Scientist: The target is a bacterial antibiotic biosynthesis monooxygenase, with this sequence: MFVVIFRAKVRSVDSEYSKVAARLRELAMGQFGCVDFQAITEGNNEIALSYWPNEASILEWKSHSEHVLAQQLGRERWYESYSVQVAEIIHEYHVAC

The starting design is a 63-residue minibinder: NSEEEELEEQLEEMEEALRKAGKDPSEAMRYARESVEEFKQGKLSFLETLLDFMEILAKYMRQ

This is the structural model for those sequences.
Amino acid sequence: MFVVIFRAKVRSVDSEYSKVAARLRELAMGQFGCVDFQAITEGNNEIALSYWPNEASILEWKSHSEHVLAQQLGRERWYESYSVQVAEIIHEYHVAC
Amino acid sequence: NSEEEELEEQLEEMEEALRKAGKDPSEAMRYARESVEEFKQGKLSFLETLLDFMEILAKYMRQ
Repeated sequence: MFVVIFRAKVRSVDSEYSKVAARLRELAMGQFGCVDFQAITEGNNEIALSYWPNEASILEWKSHSEHVLAQQLGRERWYESYSVQVAEIIHEYHVAC
Repeated sequence: NSEEEELEEQLEEMEEALRKAGKDPSEAMRYARESVEEFKQGKLSFLETLLDFMEILAKYMRQ
């Protein structure tokens, strides 16, 4: 199991950002094999976690989503900066309380 | 305009990718050009049109 850790400093967002972000999540989970997704925003900082069964699915997703994101950065400039980390989950457990 | 030129470039890339993968691009290209027409009519934004292309490509690459 792999996690993609997206962290961004938001410069400005609008209603289109919300629509694009929601659609990208739907595509990742519905068509590209993302198995779980969680995002939070605190002030101008966004953290998004997406979970993937293998690196090949991440690479396919990255190639498509980076293209869309690059177009957005050149036009809307939603992000001041962002970073992406890809990590393998070594150990996991779940507690239902 | 530059957005229309970019969308035409993306259509060409989609068709080439489908052909290189051994897929018939006819149906995919029809849906993608319909999205371009909606963009030209102001019914879709540029990015919404790119997301349509992304969805179409993913669907038809798996057939």

Where do they meet?

Colleague: On a largely helical surface of the target. The binder's third helix lays L47, L51 and M54 along a hydrophobic stretch that includes target V20, L24, L27, F32, V68 and W78. At its edges, binder S45 hydrogen-bonds to target E16, while binder D52 and E55 form salt bridges with target R23. All the structures and effects here are computed predictions, untested by experiment.

Scientist: Each step starts from the baseline, the best design so far. Does Q10L/L51F/M54Y/A58D make this a weaker binder?

Colleague: Yes, it is predicted to be far weaker. No reliable bound arrangement emerges, so only the old contacts offer clues. Binder L51 and M54 nestle against target L24 and L27, where aromatic rings may be too bulky. A58D also puts a charge beside target F32, and Q10L removes the group that hydrogen-bonds to target H67. The baseline stays.

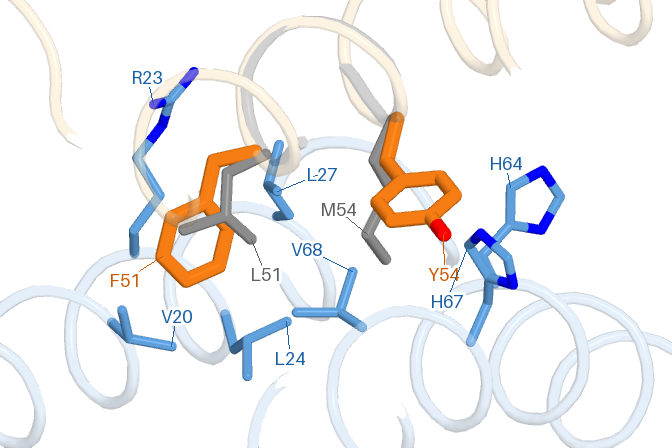
M54Y and L51F overlaid on the baseline pose near target L24, L27 and V68, with old side chains gray, new ones orange and target residues blue. Throughout, dashed lines are the polar contacts of just the one model drawn; the description keeps to bonds found in a majority of the models.

Scientist: Would E38K/L47F disrupt binding?

Colleague: No, it enhances predicted binding, and both replacements enter the baseline. Binder L47 touches target E16, V20, Q72 and W78; phenylalanine keeps the last two and trades the others for V68, Q71 and R75. Position 38, in the binder's second helix, makes no lasting contact either way. The broad ring is therefore the likelier contributor, though this step doesn't isolate it.

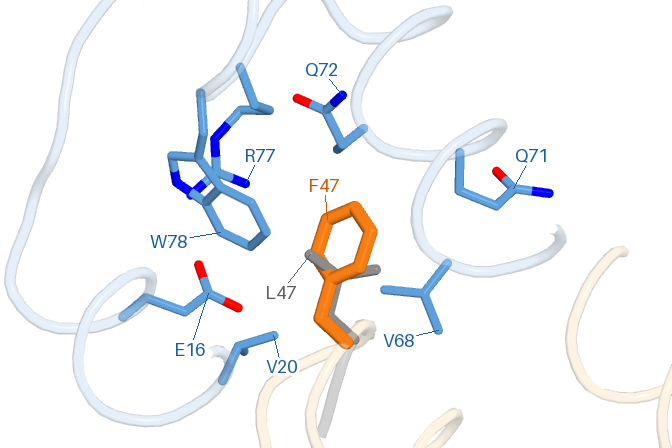
L47F among target V68, Q71, Q72 and W78.

Scientist: If the baseline acquires E3L/L51F/M54F/E55D, which way does binding move?

Colleague: Sharply downward, most likely, so we leave these out. The binder can't be placed with confidence. Rings again replace its flexible L51 and M54, which suggests crowding. However, E3L also removes the charge paired with target R75, and E55D shortens the reach toward target R23.

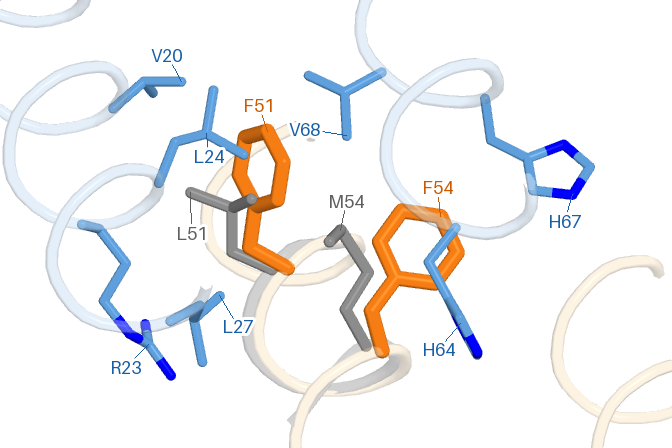
M54F and L51F overlaid on the baseline pose near target L24, L27 and H64.

Scientist: Does E3F/Q10R/L51P/D52G weaken the binder?

Colleague: Yes, greatly in the prediction, and the baseline stands. There is no dependable complex to inspect. Proline at binder 51 gives up leucine's packing and may distort the third helix, while glycine next door favors flexibility and cannot form a salt bridge with target R23. The two first-helix replacements can't be judged separately.

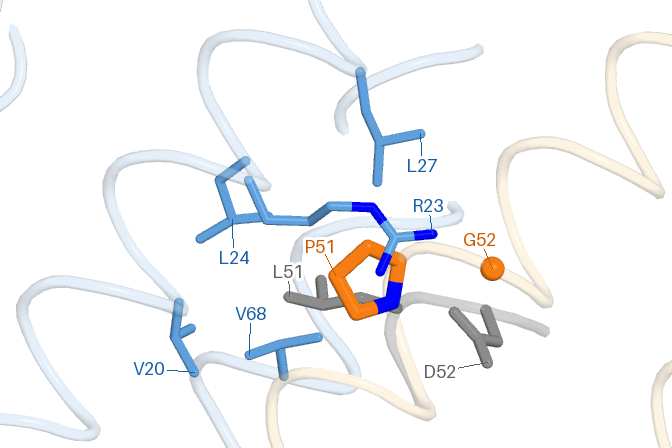
L51P and D52G overlaid on the baseline pose near target V20, R23 and L24.

Scientist: Would Q10K disrupt binding?

Colleague: Yes, predicted binding falls, so glutamine stays. In this baseline, Q10 on the binder's first helix only grazes target H67, and lysine merely brushes H67 and Q71. Elsewhere, binder S45 and F47 lose packing against target E16 and V68 respectively, although binder M54 picks up V68. The cost may come from a shift in how the binder sits.

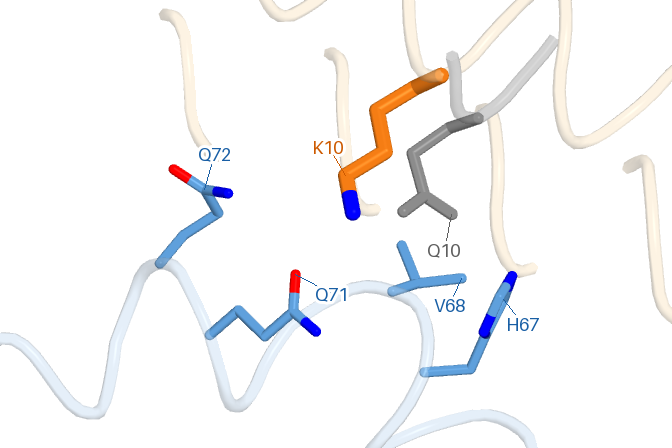
Q10K beside target H67 and Q71.

Scientist: Suppose the baseline acquires E55P. Where does binding go?

Colleague: Probably nowhere; the prediction stays about flat, and E55 is retained. Proline loses the salt bridge to target R23 but still rests against L27 and Q31. That bridge appears dispensable, perhaps because binder D52 also pairs with R23. Proline usually strains a helix, yet this position seems to tolerate it.

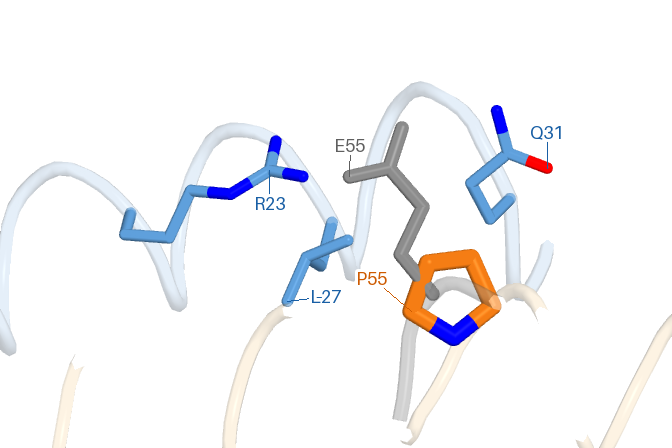
E55P beside target R23, L27 and Q31.

Scientist: Does E3K make it a weaker binder?

Colleague: No, modelled binding is essentially unchanged, and the baseline stays. Near the start of the binder's first helix, a salt bridge with target R75 gives way to packing against Q72. Since even a charge reversal is tolerated, that bridge probably contributes little.

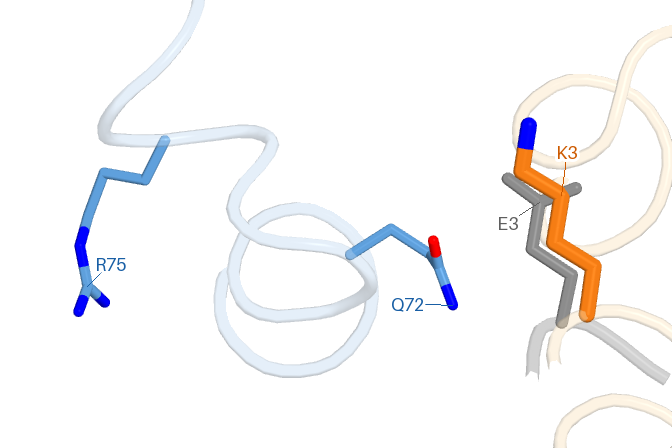
E3K near target Q72 and R75.

Scientist: Would L51P/R62E disrupt binding?

Colleague: Yes, severe disruption is predicted, and the pair is dropped. No convincing pose remains. Binder L51 normally contacts target V20, R23, L24, L27 and V68, a span proline is unlikely to cover. Binder R62 hydrogen-bonds to target Q31 and pairs with E60, which a glutamate could repel. Either replacement might be responsible.

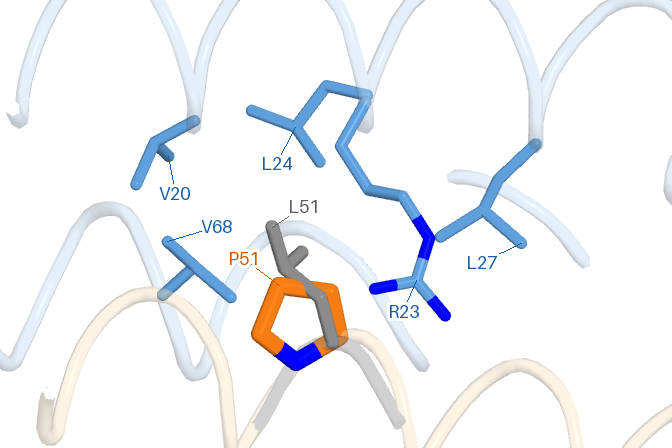
L51P overlaid on the baseline pose among target V20, L24, L27 and V68.

Scientist: With S45R/E55Q, which direction would binding move?

Colleague: Far downward, most likely, so neither is kept. The binder's placement becomes uncertain. Its S45, in the loop before the third helix, hydrogen-bonds to target E16, and long arginine may not suit that geometry despite its complementary charge. E55Q removes the charge facing target R23, but E55P does so harmlessly, which tentatively points to arginine.

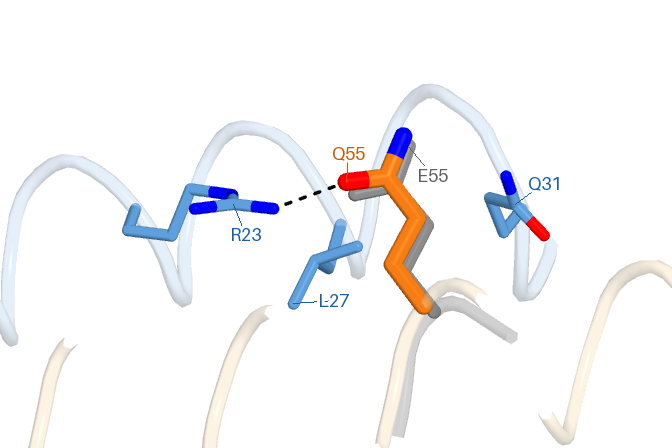
E55Q near target R23, L27 and Q31.

Scientist: Does S45R/F46D weaken the binder?

Colleague: Yes, it is expected to be much weaker, and the baseline holds. Again there is no trustworthy pose. Arginine at binder 45 is a recurring suspect, but F46D also swaps a ring lying against target Q71 and R75 for a small acid that is costly to bury.

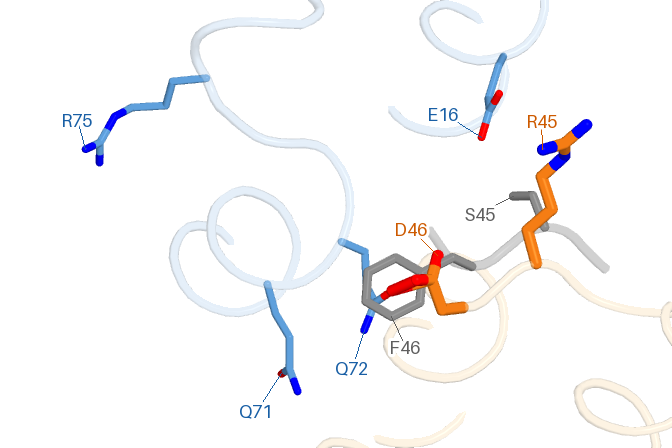
F46D and S45R near target E16, Q71 and R75.

Scientist: Would E6S disrupt binding?

Colleague: No, computed binding improves, and S6 joins the baseline. E6, in the binder's first helix, has a salt bridge with target R75 at this stage, whereas serine only skims Q71 and Q72. Binder E48 gains contact with target K19. A smaller side chain may let the binder settle better, but the contacts don't clearly explain the gain.

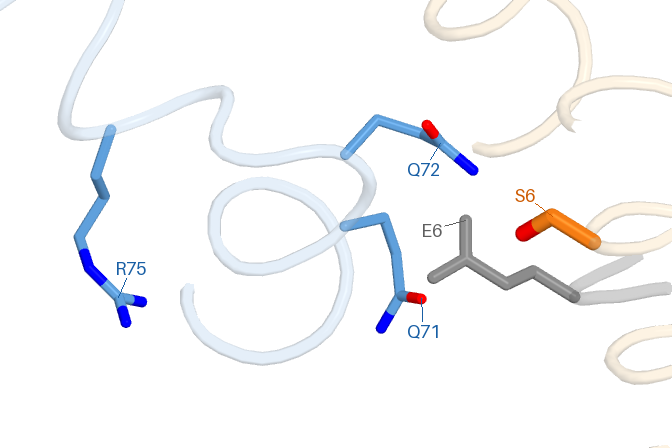
E6S near target Q71, Q72 and R75.

Scientist: If the baseline takes on E3S/S6N/F47T/M54Y, where does binding head?

Colleague: Steeply downward in the prediction, so none carries forward. The complex is too uncertain to read. Binder positions 3 and 6 hardly reach the target, so the others look more consequential. Threonine lacks the ring that meets target V68 and W78, and tyrosine may fit poorly where methionine lies against target F32, W61 and H64.

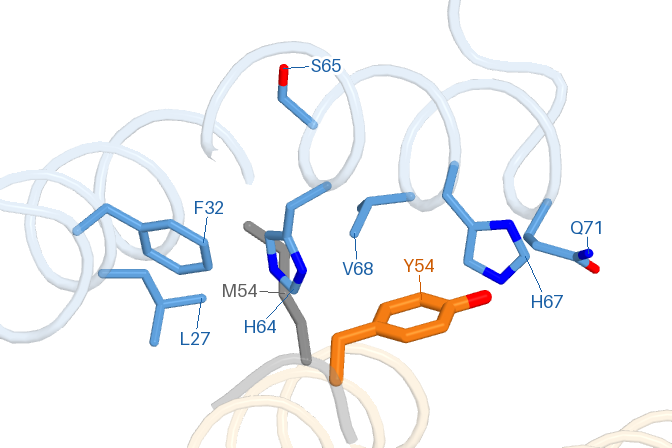
M54Y among target L27, F32, H64 and S65.

Scientist: Does F47Y/L50K make it a weaker binder?

Colleague: Yes, far weaker as modelled, and both are set aside. Binder F47 contacts target V68, Q71, G74 and W78, but tyrosine keeps only W78. Lysine at binder 50 keeps leucine's contact with target V68 and loses Q71, as does binder F46. A hydroxyl and a charge may be hard to accommodate here, since both prefer water or polar partners.

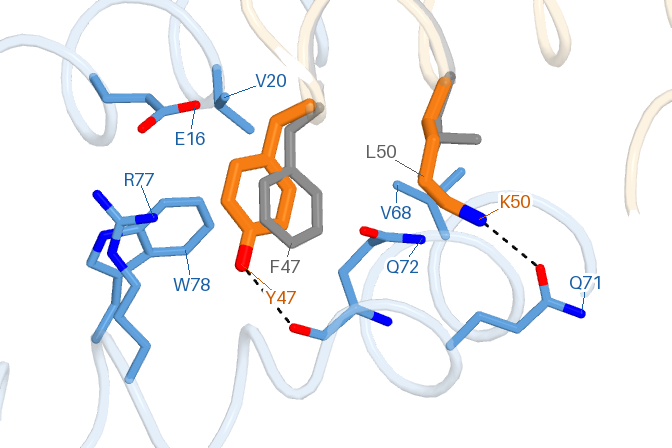
F47Y and L50K near target V68, Q71 and W78.

Scientist: Would S45Y/M54P disrupt binding?

Colleague: Yes, predicted binding drops heavily, and the baseline is unchanged. No well-defined complex results. Proline removes binder M54's reach toward target F32 and W61 and may bend the helix, while tyrosine replaces the serine bonded to target E16. This step can't separate their effects.

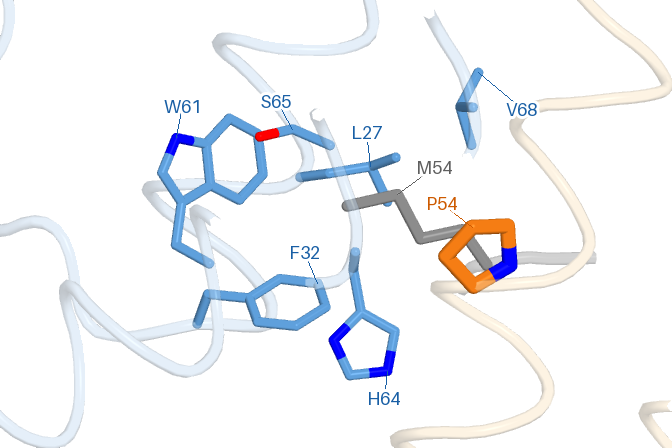
M54P overlaid on the baseline pose near target F32, W61 and H64.

Scientist: Imagine adding E3L/E48W/L50T/D52A. Which way would binding move?

Colleague: A long way down, most likely, so these are discarded. Without a reliable pose, the reasons are guesses. Tryptophan may crowd target K19, threonine offers target V68 less hydrophobic surface than leucine, and alanine cannot pair with target R23. Binder E3 has little contact to lose.

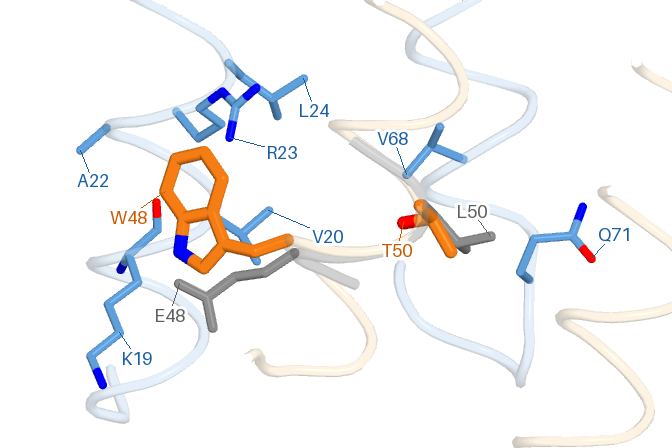
E48W and L50T overlaid on the baseline pose near target K19, V68 and Q71.

Scientist: Does E3Q/Q10K/S45Y/A58H weaken the binder?

Colleague: No, it is predicted to be stronger, and all four enter the baseline. Binder Y45 trades serine's hydrogen bond to target E16 for one to S15, and lies along S15, E16 and K19. Target E16 now bonds to the backbone of binder F46 and F47, plausibly capping the start of the helix.

Binder H58 keeps alanine's contact with target F32 and adds hydrogen bonds to Q31 and E60. Binder Q3 gains a bond to target Q72, while binder K10 keeps glutamine's bond to target Q71 but not H67. Q10K alone is unfavorable in an earlier baseline, so it may just be a passenger.

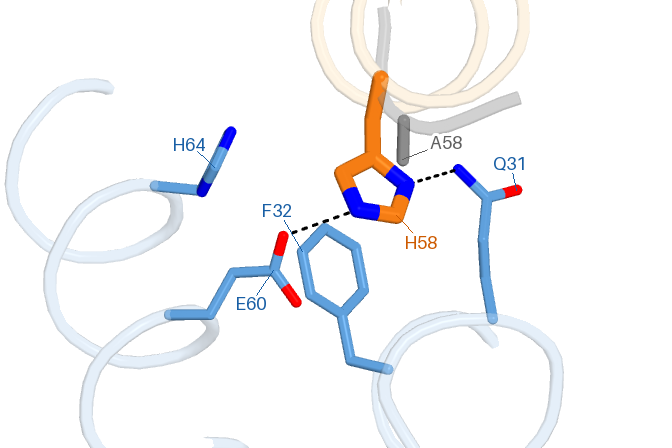
A58H beside target Q31, F32 and E60.

Scientist: Would Y45S disrupt binding?

Colleague: Yes, the predicted loss is large, so tyrosine stays. Serine bonds to target E16 again, but the contacts with S15 and K19 vanish, along with binder F46's backbone bond to E16. This reversal isolates Y45 as important in this baseline. It also suggests that proline is the trouble in S45Y/M54P.

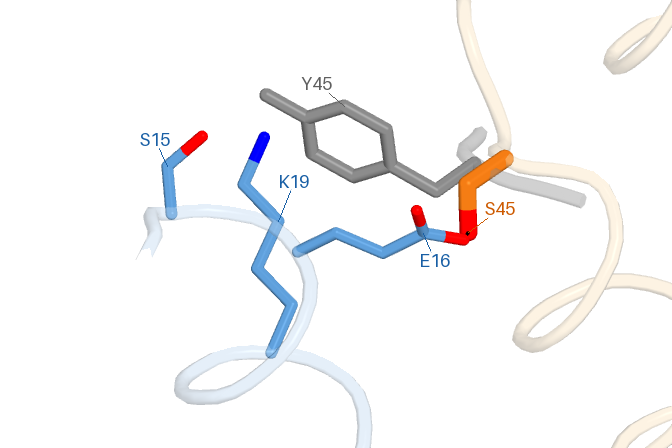
Y45S beside target S15, E16 and K19.

Scientist: If the baseline acquires F47N/H58L, which direction does binding take?

Colleague: Strongly downward, most likely, and neither is adopted. Binder N47 hydrogen-bonds to target E16 and Q72 but gives up the ring's packing against V68, Q71, G74 and W78. Binder L58 still touches target F32 but loses the bonds to Q31 and E60. The new polar contacts apparently can't repay these combined losses.

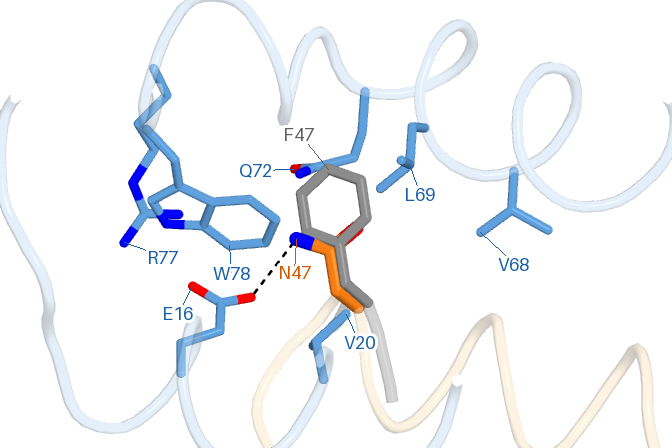
F47N near target E16, V68, Q72 and W78.

Scientist: Does F47M make it a weaker binder?

Colleague: Yes, weaker by prediction, so F47 remains. Methionine keeps target V68 and reaches L69 and Q72, but loses E16, Q71, G74 and W78. The backbone bonds from binder 46 and 47 to target E16 also disappear. Hydrophobicity alone seems insufficient here; the flat ring's shape probably matters.

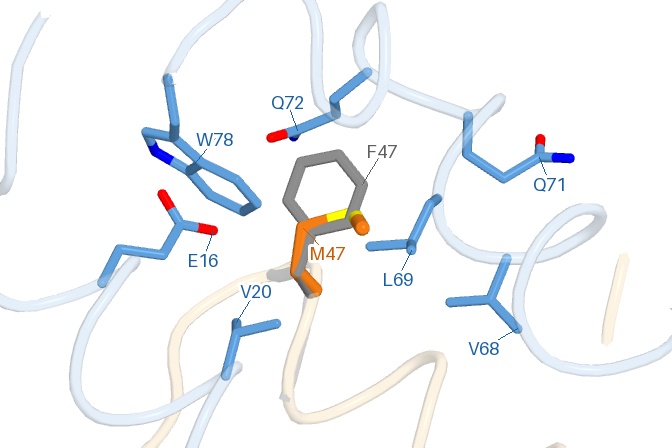
F47M near target V68, L69, Q72 and W78.

Scientist: Which design comes out best overall?

Colleague: The one carrying E3Q/E6S/Q10K/E38K/S45Y/L47F/A58H, predicted to bind far better than the start, with a confidently modelled interface: NSQEESLEEKLEEMEEALRKAGKDPSEAMRYARESVEKFKQGKLYFFETLLDFMEILHKYMRQ

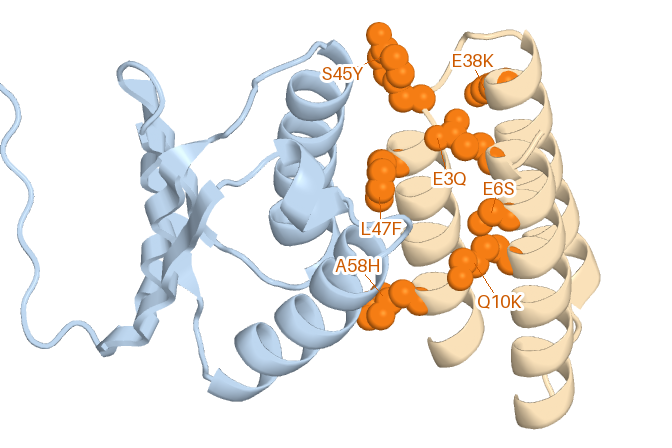
The whole final complex, with the target pale blue, the binder pale orange and side chains that differ from the start as orange spheres.

Scientist: So what does this target want from a binder?

Colleague: The predictions favor a hydrophobic helix face with polar contacts at both ends. The clearest preferences are tyrosine at binder 45, along target S15, E16 and K19, and phenylalanine at binder 47, against target V68 and W78. They also favor keeping binder L50, L51 and M54 nonpolar and non-aromatic, though that evidence comes entirely from combined replacements.

Around that core, the favored design pairs binder D52 with target R23 and binder H58 with target Q31 and E60, although neither is examined alone. Serine is preferred over glutamate at binder 6, and the salt bridges from binder 3 and 55 look optional.

The predictions discourage giving up phenylalanine at 47 and, more tentatively, placing rings or proline at 51 and 54, polar side chains at 46 and 50, or arginine at 45. Close-fitting packing appears to matter more here than additional salt bridges.